User: Which surface of the target does this nanobody cover? The target is protein GrpE from a Saprospiraceae bacterium.

Target sequence: MLTEENKNPIEDLIESGNEDANPEMASSNSANLPDNSNSDELEKLKAELIDQKDKFLRLYAEFDNFKRRTSKERIDLIKTAGQDIIVELLGILDDFERAQRMSVETENKNLYPEGMELIYNKFFSLLTHKGLKALDSTGTDFNPELHEAIAEIPASSDSLKSKVIDTTEKGYYLGDKIIRFAKVVVGK

Starting nanobody: QVQLQESGGGLVQAGGSLRLSCAASGNISRPLSMGWYRQAPGKEREFVAGIRSGGNTNYADSVKGRFTISRDNAKNTVYLQMNSLKPEDTAVYYCAVPLPGSSFYSLKVAYWGQGTQVTVSS

Backbone model:
Amino acid sequence: MLTEENKNPIEDLIESGNEDANPEMASSNSANLPDNSNSDELEKLKAELIDQKDKFLRLYAEFDNFKRRTSKERIDLIKTAGQDIIVELLGILDDFERAQRMSVETENKNLYPEGMELIYNKFFSLLTHKGLKALDSTGTDFNPELHEAIAEIPASSDSLKSKVIDTTEKGYYLGDKIIRFAKVVVGK
Amino acid sequence: QVQLQESGGGLVQAGGSLRLSCAASGNISRPLSMGWYRQAPGKEREFVAGIRSGGNTNYADSVKGRFTISRDNAKNTVYLQMNSLKPEDTAVYYCAVPLPGSSFYSLKVAYWGQGTQVTVSS
């Protein structure tokens, strides 16, 4: 909300008093009756001018606020366009990472051949160029605004209490917005 | 596929220092979490120090305060500065990339390096 005391072009009109903008009216009226016709009309016009200037300032402020809000909403829409599609694609990233895990755990390189790694890296890079960024969760403090704890295990040391021990499903940002919480195992 | 090359190992007297390097090469399109492990003769491989893709570091209790891990993101290289070396630090040191989301302590590793020998004489 703007204060009305600052550099507003309309303040010059209000401070002038408006007498310089109009021809002077010389009126020598009779002494028997107060002549309110010209003086009352001038006071009404001055009051109306002030009222109209105030209404204009309020409308201008409202329009400026609407413009700012609309511009911000447009920027936010552009930053997160395609979010629903990208969220669905995260499952494919998860599938690649699960295949890699199984390949290592079963000592079967056919489950994650080099061609699959190349495709994964290209896919991840494309999504990164669209604004996707993985949360770096393992080893950090548990944060319920970023993480969903699916299990708690005894910490092997006091330094691991309340920390993310393992990330079972990665979380992601799109731009500045969390689009998926990480599913984690927490030390207790 | 990612290939890891360790360097900087050698013989050093107790109380001395060494700096290990691990260069990651190959098809790398994202920051990697990388860690150092060691294996002494007759013992199981154990975690030493690691740095997550976001910059967080972890150290085994036996090396805290003596070892420092750091990373040069431009070169995909991690360094292990090993100070105040003791004879019990003698081991083959391996660089590794853990599986996505896995703790360094789990030993669930996608890529291992070949290892570099560190020998600390008394």
């Amino acid at each position: 909300m703007l204060t009305e005391e600052n550099k507003n072009p309309i303040e010059d009109l209000i401070e002038s008093g408006n007498e310089d903008a109009n021809p002077e009216m010389a009126s020598s009226n009779s002494a028997n009756l107060p002549d309110n016709s010209n003086s009352d009309e001038l006071e009404k016009l001055k009051a109306e001018l002030i009222d109209q200037k105030d209404k204009f300032l309020r409308l201008y402020a409202e329009f400026d606020n609407f413009k700012r809000r609309t511009s911000k909403e447009r920027i936010d829409l552009i930053k997160t366009a395609g979010q629903d599609i990208i969220v669905e694609l995260l499952g494919i990233l998860d599938d690649f990472e699960r295949a890699q895990r199984m390949s290592v755990e079963t000592e079967n390189k056919n489950l994650y051949p080099e061609g699959m790694e190349l495709i994964y890296n290209k896919f991840f890079s494309l999504l990164t160029h669209k604004g996707l960024k993985a949360l770096d969760s393992t080893g950090t403090d548990f944060n319920p605004e970023l993480h969903e704890a699916i299990a708690e295990i005894p910490a092997s040391s006091d330094s691991l209490k309340s920390k993310v021990i393992d990330t079972t499903e990665k979380g992601y940002y799109l731009g500045d917005k969390i689009i998926r919480f990480a599913k984690v195992v927490v030390g207790k | 596929q990612v290939q890891l090359q360790e360097s900087g190992g050698g013989l050093v007297q107790a109380g001395g220092s060494l700096r290990l390097s691990c260069a990651a090469s190959g098809n790398i399109s994202r920051p990697l979490s990388m860690g150092w492990y060691r294996q002494a003769p007759g013992k199981e491989r154990e975690f030493v120090a690691g740095i997550r893709s976001g910059g967080n570091t972890n150290y085994a209790d036996s090396v805290k305060g003596r070892f420092t891990i750091s990373r040069d993101n431009a070169k995909n290289t991690v360094y292990l500065q090993m100070n105040s070396l003791k004879p019990e630090d003698t081991a083959v040191y391996y660089c590794a990339v853990p599986l996505p989301g896995s703790s360094f302590y789990s030993l669930k590793v996608a890529y291992w390096g070949q290892g570099t020998q560190v020998t600390v004489s008394s």

Model: It covers a helical face bearing charged, polar and hydrophobic side chains, along with neighbouring loops and a short strand. The structures and binding effects described here are computed predictions, not experimental findings. Residues are numbered sequentially along each chain, without an antibody numbering scheme, and "the parent" means the best design so far.

User: Is the Gly101His variant a stronger binder than the starting design?

Model: No, it is predicted to be far weaker. The backbone of Gly101, in CDR3, hydrogen-bonds to target Thr138 and Thr167. With histidine, the nanobody has no reliable placement, perhaps because the ring cannot fit where the chains approach so closely.

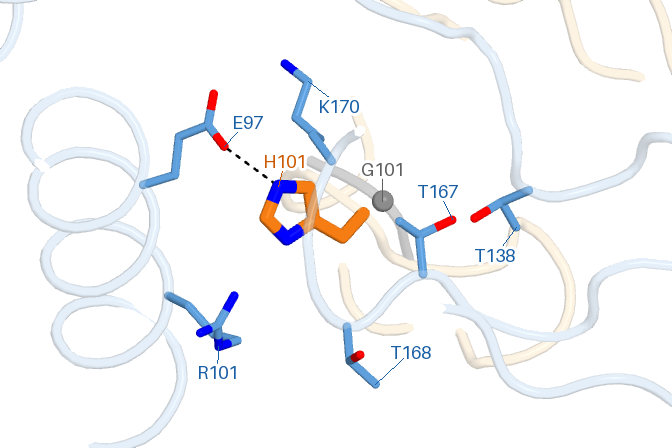
Gly101His near target Thr138 and Thr167, with the old residue gray, the new one orange and target residues blue. Dashes in these pictures mark polar contacts in a single prediction; a bond that most other predictions lack is treated as absent in the text.

User: Is Arg52Ile+Ser102Asp an improvement over the parent?

Model: No, it is a large predicted step backward. In the parent, CDR2 Arg52 rests against target Asp136 and Thr138, while CDR3 Ser102 grazes target Arg101, Thr138 and Asp166. The variant cannot be placed with confidence, so contacts cannot show which replacement is responsible.

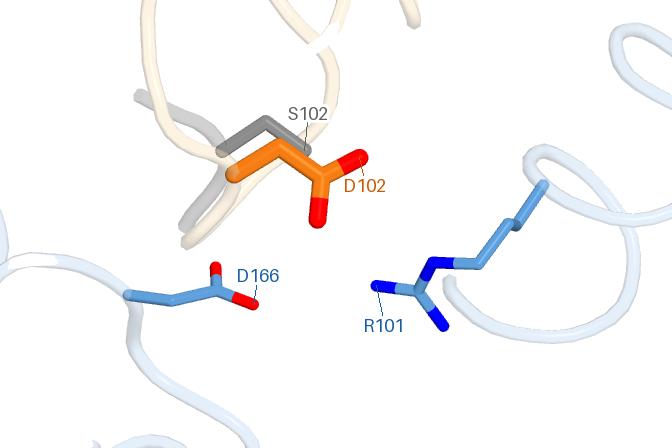
Ser102Asp with target Arg101 and Asp166.

User: Does Ser53Asp make this a better or a worse binder?

Model: A worse binder, by prediction. Ser53 in CDR2 only brushes target Asp136, and aspartate puts two negative charges close together. Their repulsion probably outweighs new hydrogen bonds from binder Asn56 to target Asp136 and from the binder's Ser103 backbone to target Asp166.

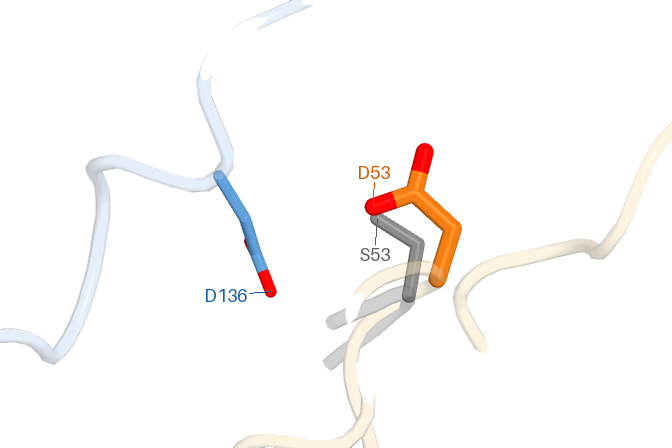
Ser53Asp with target Asp136.

User: Choose one label for Lys108Leu+Tyr111Gly: beneficial, detrimental or neutral.

Model: Detrimental, as modelled. In CDR3, Lys108 forms a salt bridge with target Glu105, and Tyr111 hydrogen-bonds to target Glu117. Leucine keeps only glancing contact and glycine nothing steady. Losing either polar link could explain the decline.

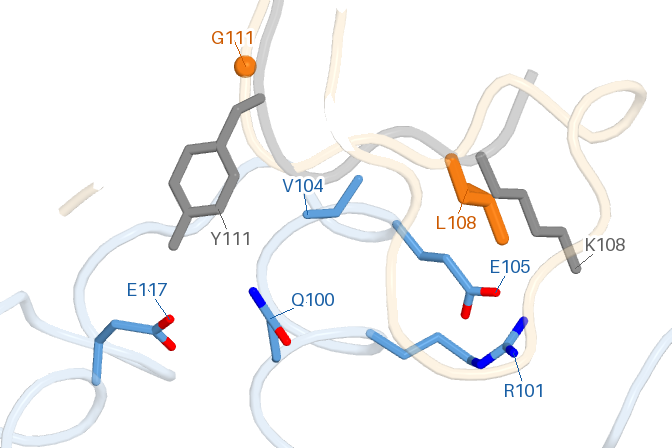
Lys108Leu+Tyr111Gly with target Arg101, Val104, Glu105 and Glu117.

User: How would binding shift with Leu32Tyr+Asn56Arg?

Model: It is predicted to strengthen, and this variant becomes the parent. In CDR1, Leu32 has no lasting contact, whereas tyrosine hydrogen-bonds to target Glu117 and Asn121. In CDR2, Asn56 scarcely reaches the target loop. The longer, positive arginine forms a salt bridge with that loop's Asp136, hydrogen-bonds to its Thr138 backbone and lies against its Gly139 and Thr140. Either replacement, or both, could supply the gain.

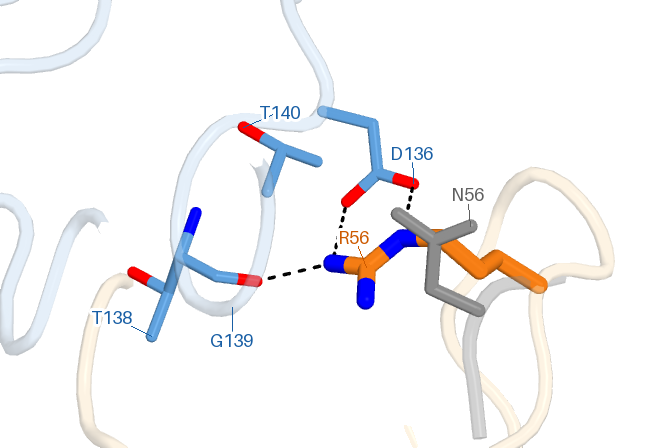
Asn56Arg with target Asp136, Thr138, Gly139 and Thr140.

User: For Asn58Glu, what is the direction of any change in binding?

Model: Upward: predicted binding improves, and Glu58 joins the parent. Asn58 in CDR2 makes no steady contact, and glutamate only skims target Thr138 and Gly139, while binder Arg52 stops resting on target Asp136. These contacts do not explain the improvement.

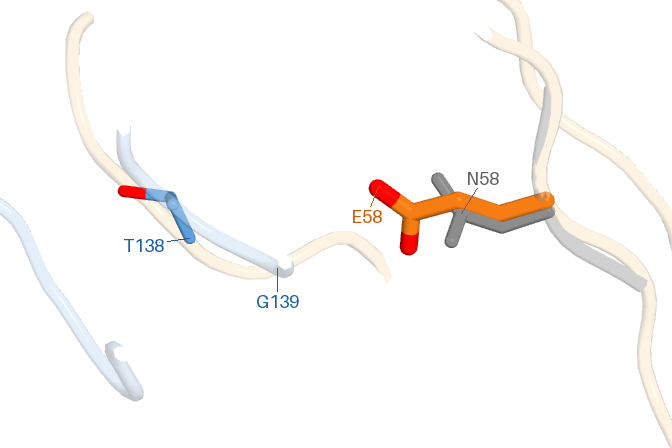
Asn58Glu with target Thr138 and Gly139.

User: Is the Ser102Phe variant a stronger binder than this parent?

Model: No, it is predicted to be weaker. Phenylalanine leans on target Arg101, which serine only grazes, but binder Lys108 loses its salt bridge to target Glu105 and binder Tyr111 its hydrogen bond to target Glu117. The bulky ring may shift CDR3 at the expense of those links.

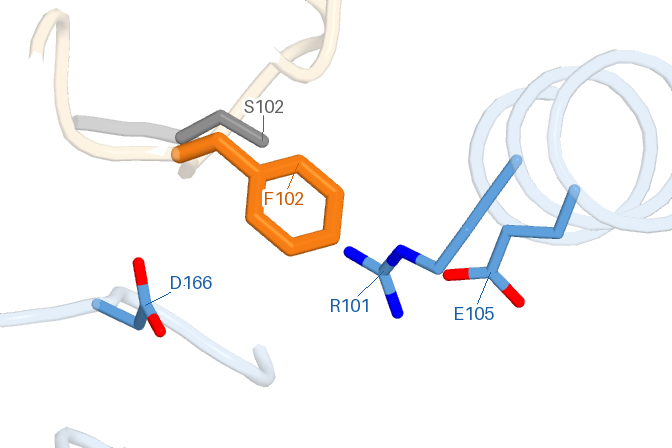
Ser102Phe with target Arg101, Glu105 and Asp166.

User: Is Ser102Asp alone an improvement?

Model: No, it is predicted to be on par, so Ser102 stays. Aspartate gains a salt bridge with target Arg101 but sits near negative target Asp166, and binder Gly101 loses its backbone bond to target Thr167. These effects may cancel. This points to Arg52Ile as the likelier problem in the earlier pair, although the parent differs.

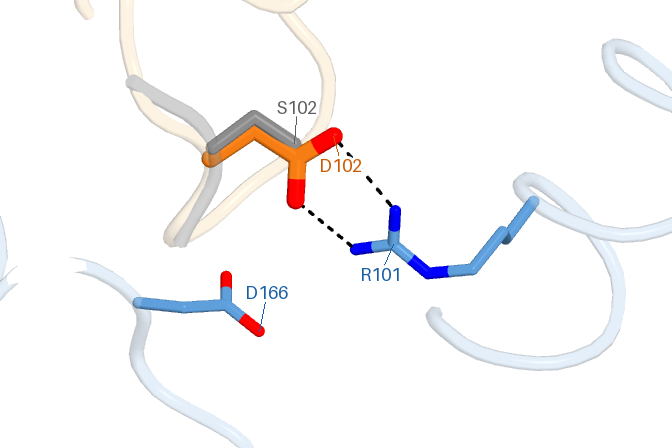
Ser102Asp with target Arg101 and Asp166.

User: Does Arg30Ser+Arg56Asn give a better or a worse binder?

Model: A worse one, according to the predictions. Arg30 in CDR1 forms a salt bridge with target Glu117, hydrogen-bonds to target Asn121 and lies along target Tyr120 and Phe124. Serine keeps none of this. Asn56 likewise gives up arginine's bonds to target Asp136 and Thr138. Both shorter side chains seem to lack the reach, but their costs cannot be separated.

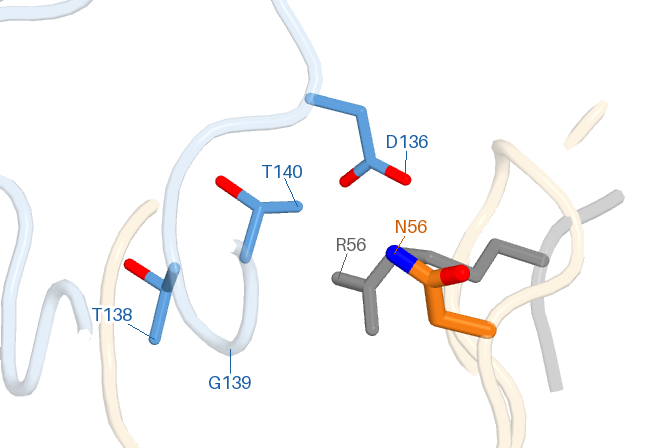
Arg56Asn with target Asp136, Thr138, Gly139 and Thr140.

User: Is Tyr32Leu+Arg56Asn beneficial, detrimental or neutral?

Model: Detrimental to predicted binding. Reverting this pair again removes Arg56's hold on target Asp136 and Thr138. Tyr32 touches target Glu117 and Asn121 only lightly in this parent, and leucine has no steady contact. Binder Arg30 also loses its salt bridge to target Glu117, so some of the cost may be indirect.

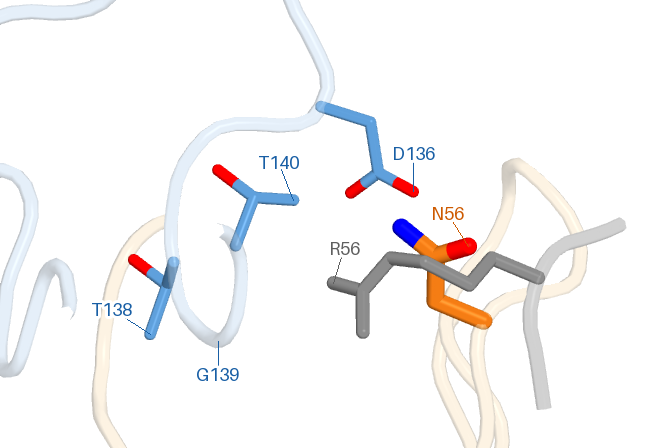
Arg56Asn beside the target loop containing Asp136, Thr138, Gly139 and Thr140.

User: How would binding shift with Tyr32Trp+Arg52Lys?

Model: It is not expected to shift much, and the parent stays. Tryptophan loses tyrosine's light contacts, while lysine hydrogen-bonds to the backbone of target Thr138, the residue Arg52 rests against. Another long, positive side chain appears acceptable at position 52.

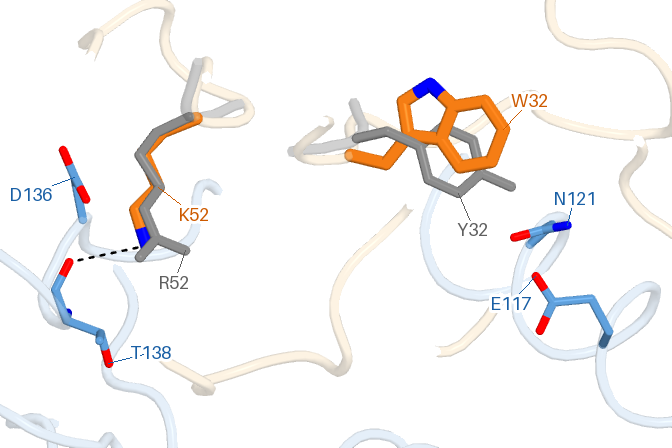
Tyr32Trp+Arg52Lys with target Glu117, Asn121, Asp136 and Thr138.

User: For Tyr32Leu+Gly101Ser, which way does binding move, if at all?

Model: No clear change is predicted, and neither replacement is kept. Ser101 retains the backbone hydrogen bond to target Thr138 and, in place of the bond to target Thr167, nestles against that residue and target Lys170. A small side chain apparently fits where histidine does not. Leu32 again lacks steady contact, and binder Arg30 again loses its salt bridge. That suggests Arg56 matters more than Tyr32 in the earlier pairs, unless serine is compensating here.

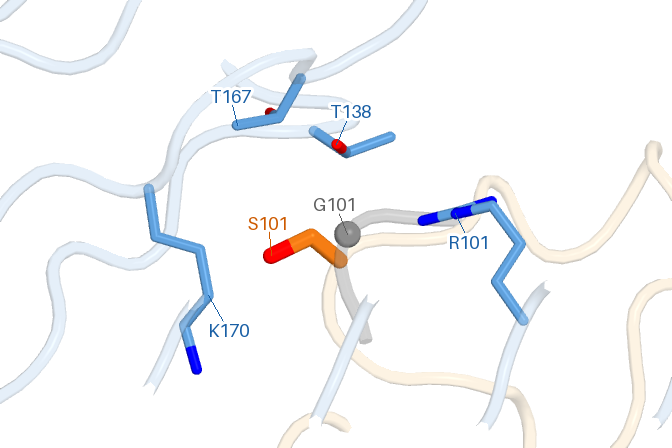
Gly101Ser with target Arg101, Thr138, Thr167 and Lys170.

User: Is the Pro31Gly variant a stronger binder than the parent?

Model: No, it is predicted to be about equivalent, so proline stays. Either residue at this CDR1 position brushes target Phe124. With glycine, binder Arg30 loses its bonds to target Glu117 and Asn121, while binder Val2, Tyr32 and Arg52 settle against target Glu117, Tyr120 and Asp136, respectively. The interface seems to trade one set of contacts for another.

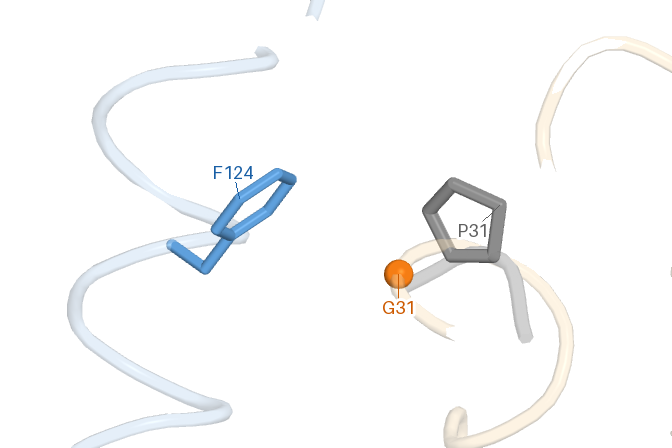
Pro31Gly with target Phe124.

User: Is Leu99Thr+Ala110Leu an improvement over the parent?

Model: Yes, a predicted improvement, and both CDR3 replacements are carried forward. Thr99 keeps leucine's contacts with target Arg101 and Val104 but lets go of target Gln100, which binder Pro100 now meets. Ala110 hardly reaches the target, whereas Leu110 fits against target Gln100 and Tyr112. Binder Lys108 also no longer sits close to the like charge of target Arg101. Redistributing bulk may improve the fit, though neither replacement can be credited alone.

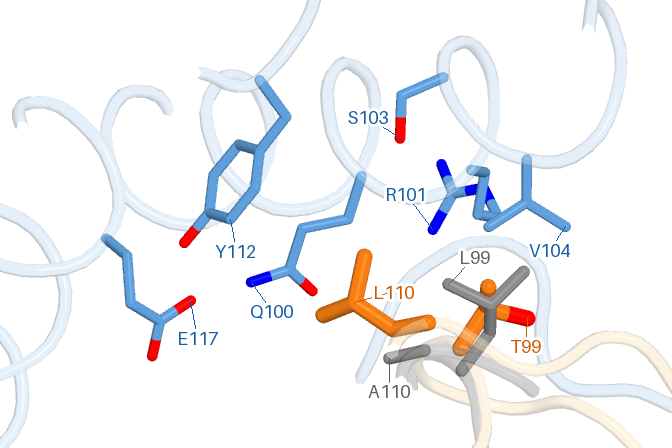
Leu99Thr+Ala110Leu with target Gln100, Arg101, Val104 and Tyr112.

User: Does Arg30Tyr+Pro100Arg turn this into a better or a worse binder?

Model: A far worse binder, as computed. Tyr30 keeps none of arginine's contacts with the target helix. In CDR3, Pro100 rests on target Glu97 and Gln100. Arg100 reaches further, forming a salt bridge with target Glu117 and a hydrogen bond to target Tyr120, but comes near positive target Lys170. Binder Leu110 also loses target Tyr112, and binder Tyr111 its bond to target Glu117. The new bonds apparently cannot offset disruption in both loops.

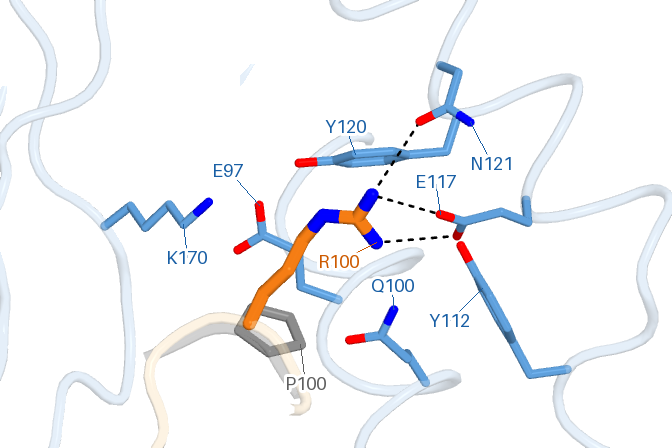
Pro100Arg with target Glu97, Gln100, Glu117, Tyr120 and Lys170.

User: Which design comes out best overall?

Model: The one carrying Leu32Tyr+Asn56Arg+Asn58Glu+Leu99Thr+Ala110Leu. It is predicted to bind far better than the start, with a confidently modelled interface.

Final nanobody: QVQLQESGGGLVQAGGSLRLSCAASGNISRPYSMGWYRQAPGKEREFVAGIRSGGRTEYADSVKGRFTISRDNAKNTVYLQMNSLKPEDTAVYYCAVPTPGSSFYSLKVLYWGQGTQVTVSS

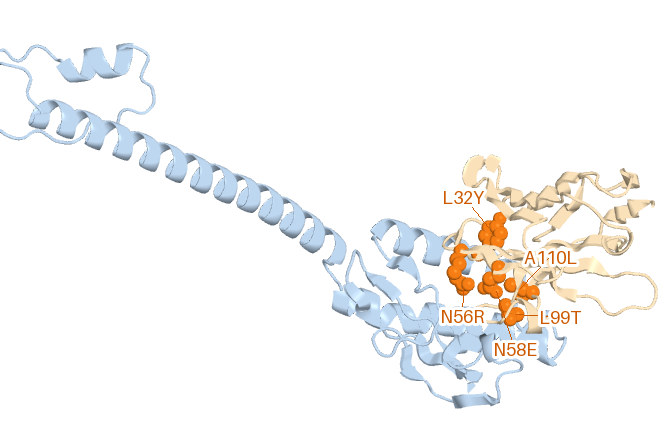
The final complex, with the target pale blue, the binder pale orange and side chains that differ from the start as orange spheres.

User: What does this target want from a binder?

Model: The predictions favor long, positive side chains facing its acidic residues: binder Arg56 at target Asp136, binder Lys108 at target Glu105, and binder Arg30 along the helix bearing target Glu117, to which binder Tyr111 also hydrogen-bonds. That support comes from paired replacements, and the Arg30 salt bridge itself appears dispensable. Binder position 52 takes arginine or lysine beside target Thr138, and Glu58 is favored for reasons the contacts leave unclear.

In CDR3, they favor Thr99 together with the hydrophobic Leu110 around target Gln100, Val104 and Tyr112, with binder Pro100 retained. Binder position 101 is best kept small, so its backbone can reach target Thr138. Binder positions 31 and 32 look more tolerant.

They disfavor bulky rings at binder positions 101 and 102, a negative charge at position 53 beside target Asp136, and paired replacements that strip the polar contacts from positions 30 and 56 or 108 and 111.